Mutating a minibinder against a sesame BTB/POZ domain-containing protein

Target, a BTB/POZ domain-containing protein from Sesamum: MQSSTESDNNTCRIELRRTGIAAGVPVQRKSSQRKVEKHVYSLSIAADKYEIPFLQKFCEHHMLGSLNSSNALDVLEISDTCSNQSLKETALNFIVRNMEDIVFSARFDAFALKNPHLTVQITRASFMDIRNRRAGV

Starting minibinder: KLKLKKALLSGENPEEIVKEIADEFNEFLEENDGSYEDNEDDAEDRLELIIDAILAAEKKAKKKK

In silico complex, binder last:
Amino acid sequence: MQSSTESDNNTCRIELRRTGIAAGVPVQRKSSQRKVEKHVYSLSIAADKYEIPFLQKFCEHHMLGSLNSSNALDVLEISDTCSNQSLKETALNFIVRNMEDIVFSARFDAFALKNPHLTVQITRASFMDIRNRRAGV
Amino acid sequence: KLKLKKALLSGENPEEIVKEIADEFNEFLEENDGSYEDNEDDAEDRLELIIDAILAAEKKAKKKK
């Protein structure tokens, strides 16, 4: 009696829970995740202002996962505002790898006027990338 | 207790209330060794509360103008 119940319940229940939780993340999103997706930049600034490390990481994770050529300059601005060096380095690396799409856009002209310091950082990062490629792989 | 904090958001300085809720959230995580996974439902409720408080405070700041 106990051995047959033990074997079937334990194995099947554990795999369903792991598969349902991990594989079900795209099907079942938490309310906090939806709110972060909608308000990520303002929540990032607030998490820095109110010193909420968990929310800082929560917003950072979202920005890293959604990083693309359309938002990379915005993510760089947020990283600077929040003094998030790790996020800044990731955004700079992405921008350098996608320079043609990003720096020849009208968005970049406005960005450069607003953020001369960050424009210097992008310029330096692009030179470091060029030197690294010339030195080797 | 969380509902009491939410009621206070409607009546007073929203930034001060946000900071108080944030301090409680940080203490909650510290008491649980920073583990969100061990208390996922309670941690989710607290995270949603601080997000709601922040968004409400921002809305009041915009109407101040």

All structures and binding changes here are computational predictions, not measurements.

Problem: What does E40V/K64A, in the binder's third helix, do to the starting design?

Solution: It ranks higher and becomes the working design. Binder Glu40's salt bridge to target Lys30 disappears, and neither new residue makes a steady contact. The pose shifts, taking binder Glu44 from target Lys30 and Ser32 to hydrogen bonds with the backbone of target Gln28 and Arg29. This may explain the gain, though neither mutation is tested alone.

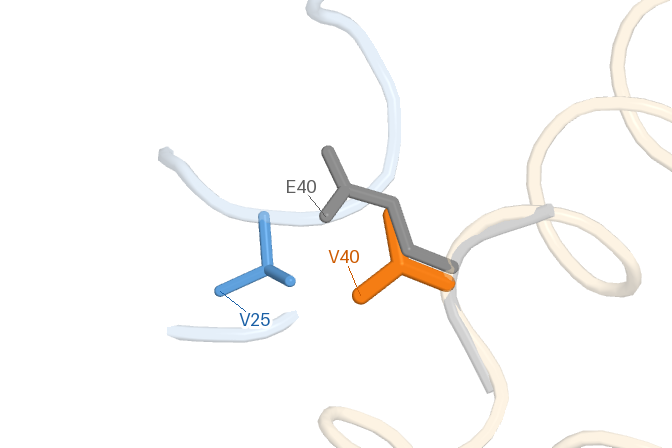
E40V near target Val25, with the old binder overlaid on the new pose; old side chains are gray, new ones orange and target residues blue. The close-ups each come from a single predicted structure, whose polar contacts are dashed; the text goes by what most predictions agree on, which may be fewer bonds.

Problem: How does V40A/D45R, in the same helix, fare?

Solution: The pair is predicted to bind more weakly. Position 40 has no steady partner either way, but binder Asp45 loses its salt bridge to target Arg29, as does binder Glu44 in the shifted pose. A positive charge probably suits this neighborhood poorly.

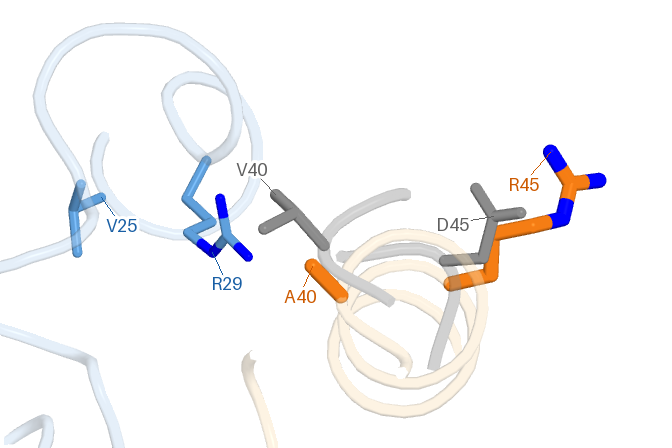
V40A/D45R with target Val25 and Arg29.

Problem: What follows from E44R/I54L, also in the third helix?

Solution: It ranks far lower. Binder Arg44 touches target Arg29 and hydrogen-bonds to target Val27's backbone, but gives up glutamate's salt bridge and backbone bonds at target Gln28 and Arg29. Binder Leu54 keeps target Leu43 and Ala46 while adding Tyr50 and Ile52. The charge reversal is the likelier cause, though it is not isolated.

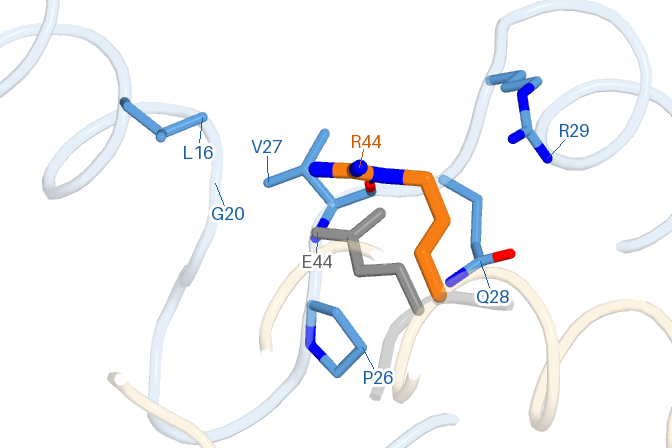
E44R with the target's Pro26 to Arg29 stretch, the old binder overlaid.

Problem: What happens with A22E, in the binder's second helix?

Solution: The variant underperforms badly in silico, and no reliable complex is predicted. Binder Ala22 rests against target Ile52, where a larger, charged side chain probably lacks both room and a polar partner.

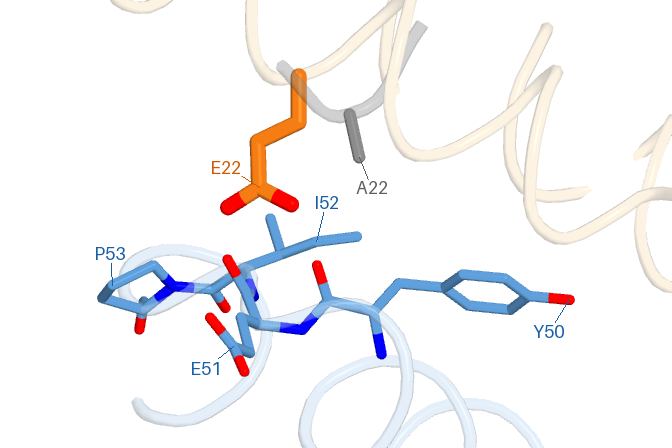
A22E placed on the earlier pose, beside target Tyr50, Glu51, Ile52 and Pro53.

Problem: And E15V/N26Y, along that same helix?

Solution: It ranks much lower, with no trustworthy pose. In the working design, binder Glu15 pairs with target Lys49 and binder Asn26 hydrogen-bonds to target Glu51's backbone. Valine cannot form a salt bridge, and tyrosine may be too bulky for asparagine's role; either could be responsible.

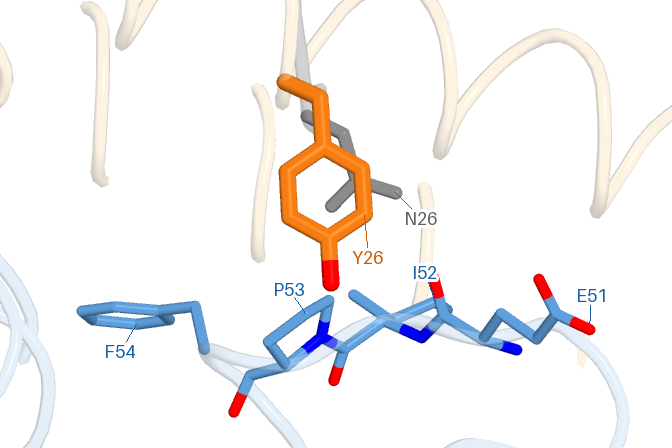
N26Y placed on the earlier pose, beside target Glu51, Ile52, Pro53 and Phe54.

Problem: What does E44K do by itself?

Solution: Predicted binding weakens. Binder Lys44 has no steady partner, whereas glutamate engaged target Gln28 and Arg29. The pose moves, and binder Asp45 and Glu48 lose their salt bridges to that arginine. Lysine cannot accept hydrogen bonds through its side chain, and its charge presumably repels the arginine.

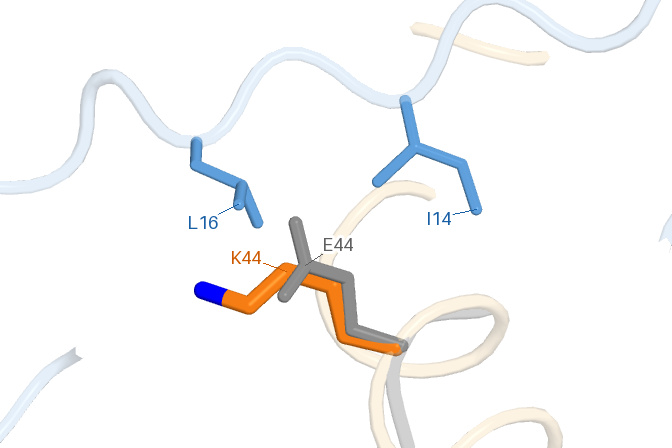
E44K with target Ile14 and Leu16, the old binder overlaid.

Problem: How does E15R compare with the working design?

Solution: It ranks far lower. The second helix's salt bridge to target Lys49 gives way to two positive charges close together, a likely source of repulsion. Binder Glu44 also loses its backbone bonds to the target loop.

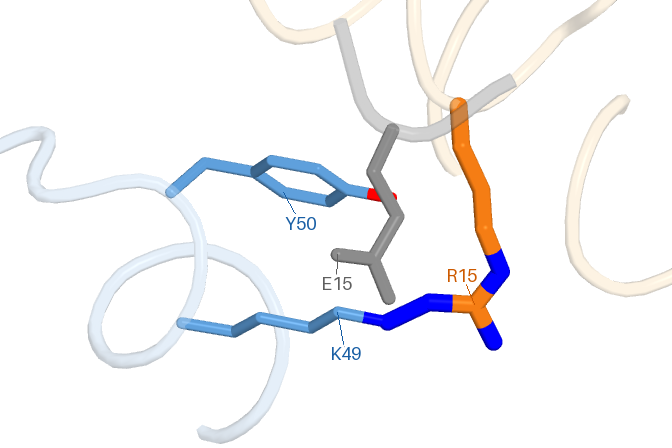
E15R with target Lys49 and Tyr50.

Problem: What about D52S, in the third helix?

Solution: The ranking is essentially unchanged, and the working design stays. Binder Ser52 hydrogen-bonds to target Lys35 in place of aspartate's salt bridge, and binder Glu48 loses its own bridge to that lysine. A neutral polar partner appears sufficient here.

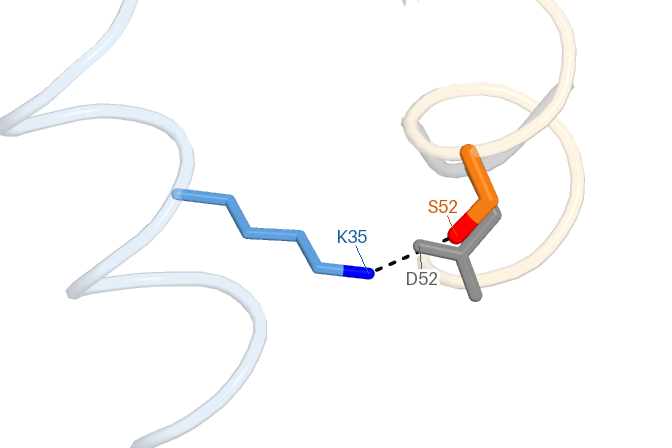
D52S with target Lys35.

Problem: What comes of Y36Q, in the loop between the second and third helices?

Solution: It outperforms the working design in silico and replaces it, keeping E40V/K64A. Neither residue at position 36 steadily touches the target, so the effect seems indirect. Binder Phe28 now packs against target Leu16, binder Leu29 makes a backbone hydrogen bond with target Arg17, and binder Lys19 bonds to target Tyr50's backbone. Why glutamine favors these contacts is unclear.

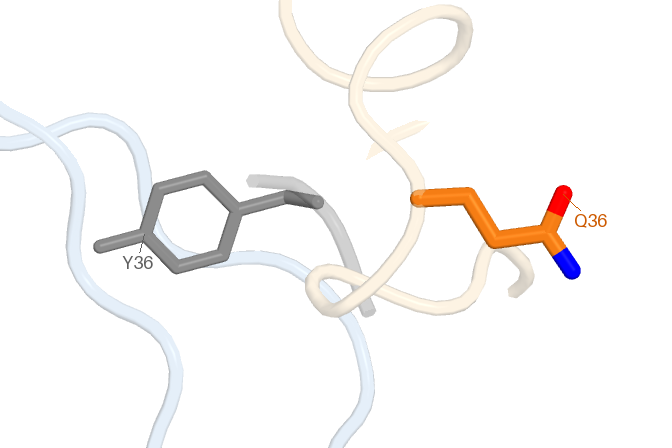
Y36Q with the old binder overlaid and no target residue near enough to draw.

Problem: What is the effect of L55P, in the third helix?

Solution: The variant ranks lower. Binder Leu55 lies against target His39 and Leu43; proline loses both and also tends to disrupt helices. New bonds from binder Glu58 to target Lys49 and Tyr50 apparently do not compensate.

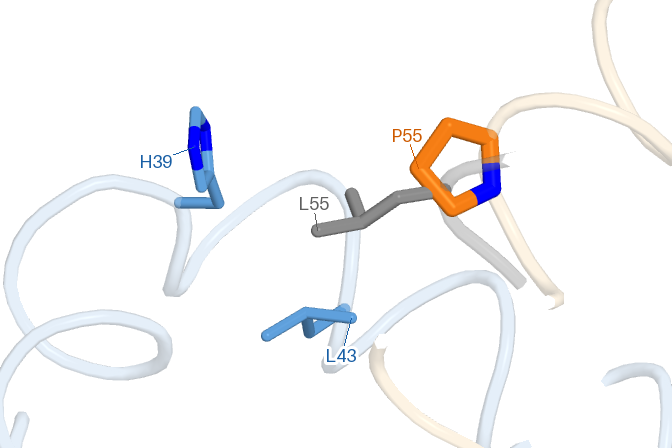
L55P with target His39 and Leu43.

Problem: How does the third helix respond to E44D/K62A?

Solution: The design is predicted to bind much more weakly. Binder Glu44 lay against target Ile14 and Val27 to Arg29, bonding to the loop's backbone; in a shifted pose, Asp44 meets target Lys30 and Ser32 instead. Position 62 has no steady partner either way, suggesting that the shorter acid is the trouble.

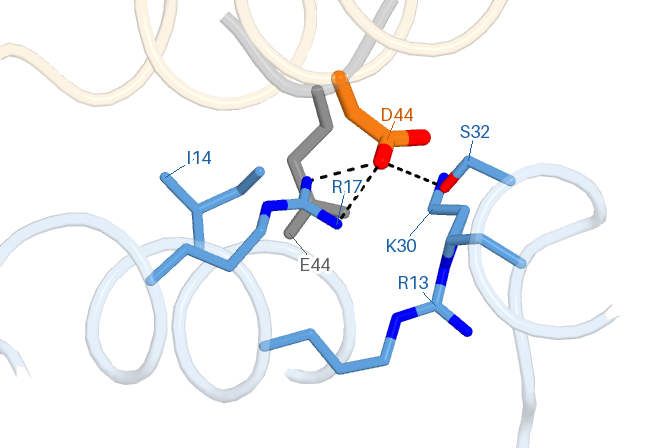
E44D with target residues including Ile14, Lys30 and Ser32, the old binder overlaid.

Problem: What if the pair is Q36E/E44D?

Solution: This too ranks far lower. Binder position 36 stays clear of the target, while Asp44 again moves to target Lys30 and Ser32. Binder Asp41 gains a salt bridge to that lysine, but the contacts of binder Phe28 and Leu29 with target Leu16 and Arg17 vanish.

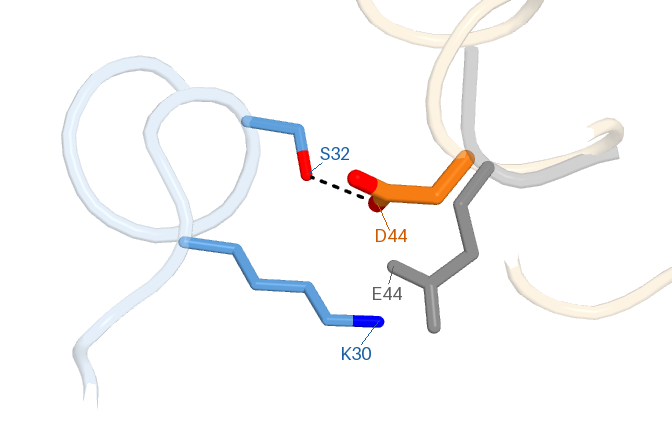
E44D with target Lys30 and Ser32, the old binder overlaid.

Problem: How does E44D/A57F perform?

Solution: It underperforms by a wide margin in silico. Binder Asp44 only grazes target Pro26 to Arg29, without glutamate's backbone bonds. Further along the helix, binder Phe57 merely brushes target Tyr50, adding little where alanine had no steady contact.

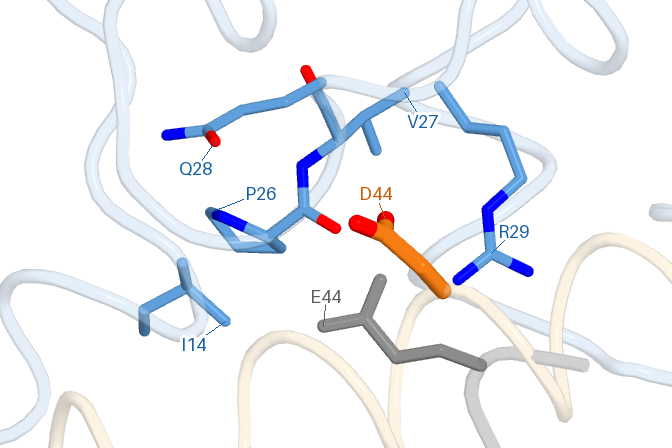
E44D with target Ile14 and Pro26 to Arg29.

Problem: And E44D/E48S, one helical turn apart?

Solution: Predicted binding is far weaker. Binder Ser48 keeps a hydrogen bond to target Ser31 and adds one to target Lys35, but loses glutamate's bridge to target Arg29. Binder Asp44 again sits by target Lys30 and Ser32. Although E44D is never tested alone, the large drop with every companion suggests that aspartate is too short to hold the loop.

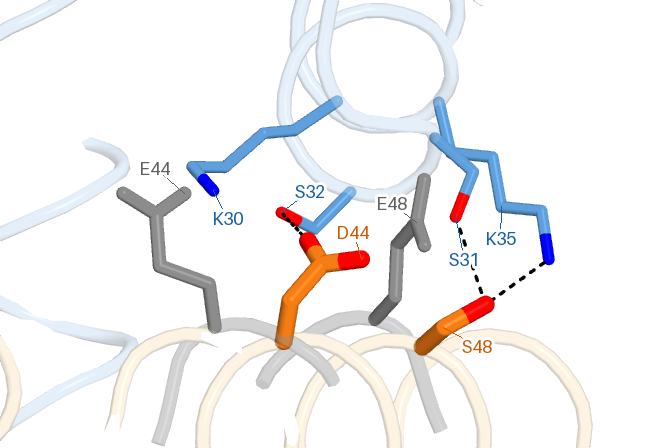
E44D/E48S with target Lys30, Ser31, Ser32 and Lys35, the old binder overlaid.

Problem: What does L29M/A43V, spanning the second and third helices, do?

Solution: It ranks lower. Binder Met29 keeps leucine's contact with target Phe54 but loses the backbone bond to target Arg17, and binder position 43 trades target Ile14 for Phe54. The altered shapes may nudge the binder away from target Ile14 to Arg17, though the two effects cannot be separated.

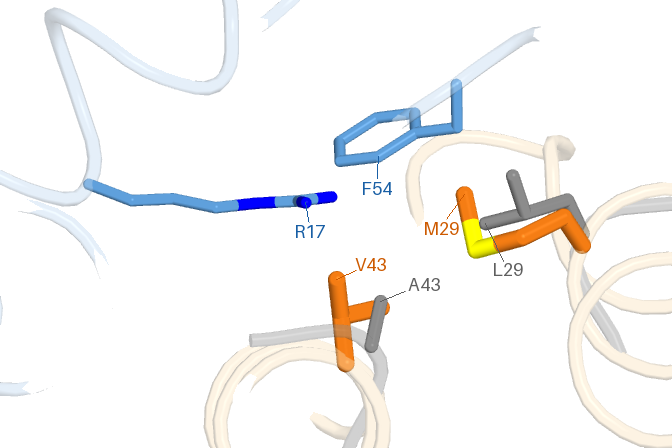
L29M/A43V with target Arg17 and Phe54, the old binder overlaid.

Problem: How does A22S/I54Q, also spanning both helices, fare?

Solution: It ranks much lower and yields no dependable pose. Binder Ala22 lay against target Ile52, and binder Ile54 against target Leu43 and Ala46. Both mutations bring polar groups to nonpolar surfaces, probably at the cost of shedding water without gaining hydrogen bonds.

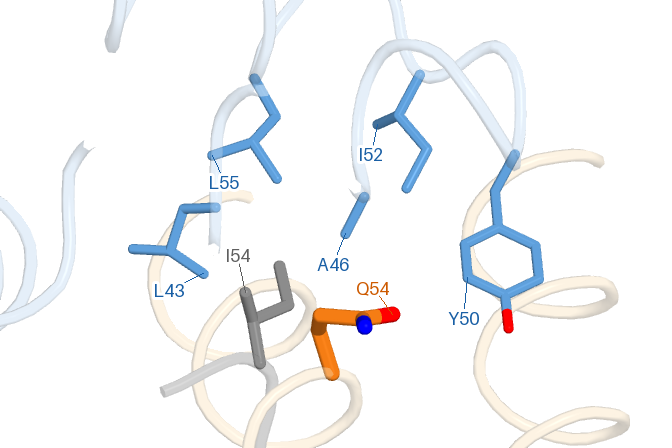
I54Q with target Leu43, Ala46, Tyr50, Ile52 and Leu55.

Problem: What results from E15L/L47I?

Solution: The pair is predicted to bind far more weakly. Binder Leu15 touches target Tyr50 but forfeits the salt bridge to target Lys49. Binder Ile47 keeps target Val27 and Phe54 but loses Phe58. The pose shifts, loosening the second helix from target Glu51 and Ile52; either mutation may contribute.

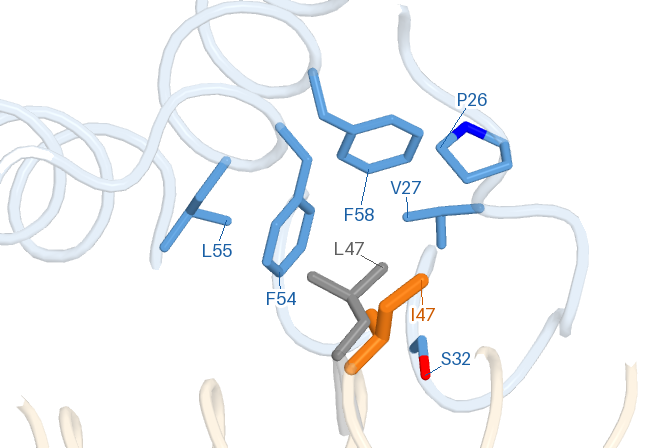
L47I with target residues including Val27, Phe54 and Phe58.

The best design carries Y36Q/E40V/K64A, ranks higher than the start and has a confidently predicted interface: KLKLKKALLSGENPEEIVKEIADEFNEFLEENDGSQEDNVDDAEDRLELIIDAILAAEKKAKKAK

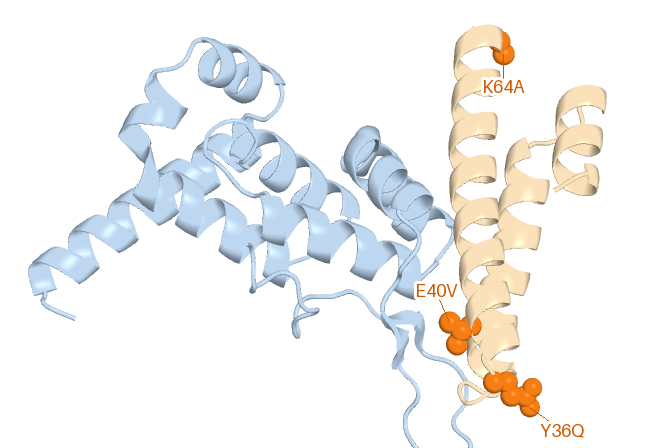
The final complex, with the target pale blue, the binder pale orange and side chains that differ from the start as orange spheres.

Against this target, the predictions favor a nonpolar center bordered by well-placed acids. Binder Ala22, Phe25 and Ile50 cover target Ile52, and position 22 seems to need a small nonpolar side chain. Binder Leu47 meets target Val27, Phe54 and Phe58, while binder Ile51, Ile54 and Leu55 gather around target Leu43.

At the edges, the predictions favor glutamate at binder position 15, facing target Lys49, and at 44, reaching the backbone of target Gln28 and Arg29. Binder Asp45 and Glu48 pair with that arginine, binder Asn26 bonds to target Glu51's backbone, and position 52 accepts aspartate or serine. Glutamine at 36 appears to help indirectly, with binder Phe28 and Leu29 engaging target Leu16 and Arg17.

The predictions argue against positive charges at binder positions 15 and 44, glutamate at 22 and proline at 55. From paired mutations only, they also caution against aspartate at 44, arginine at 45 and polar replacements in the nonpolar center.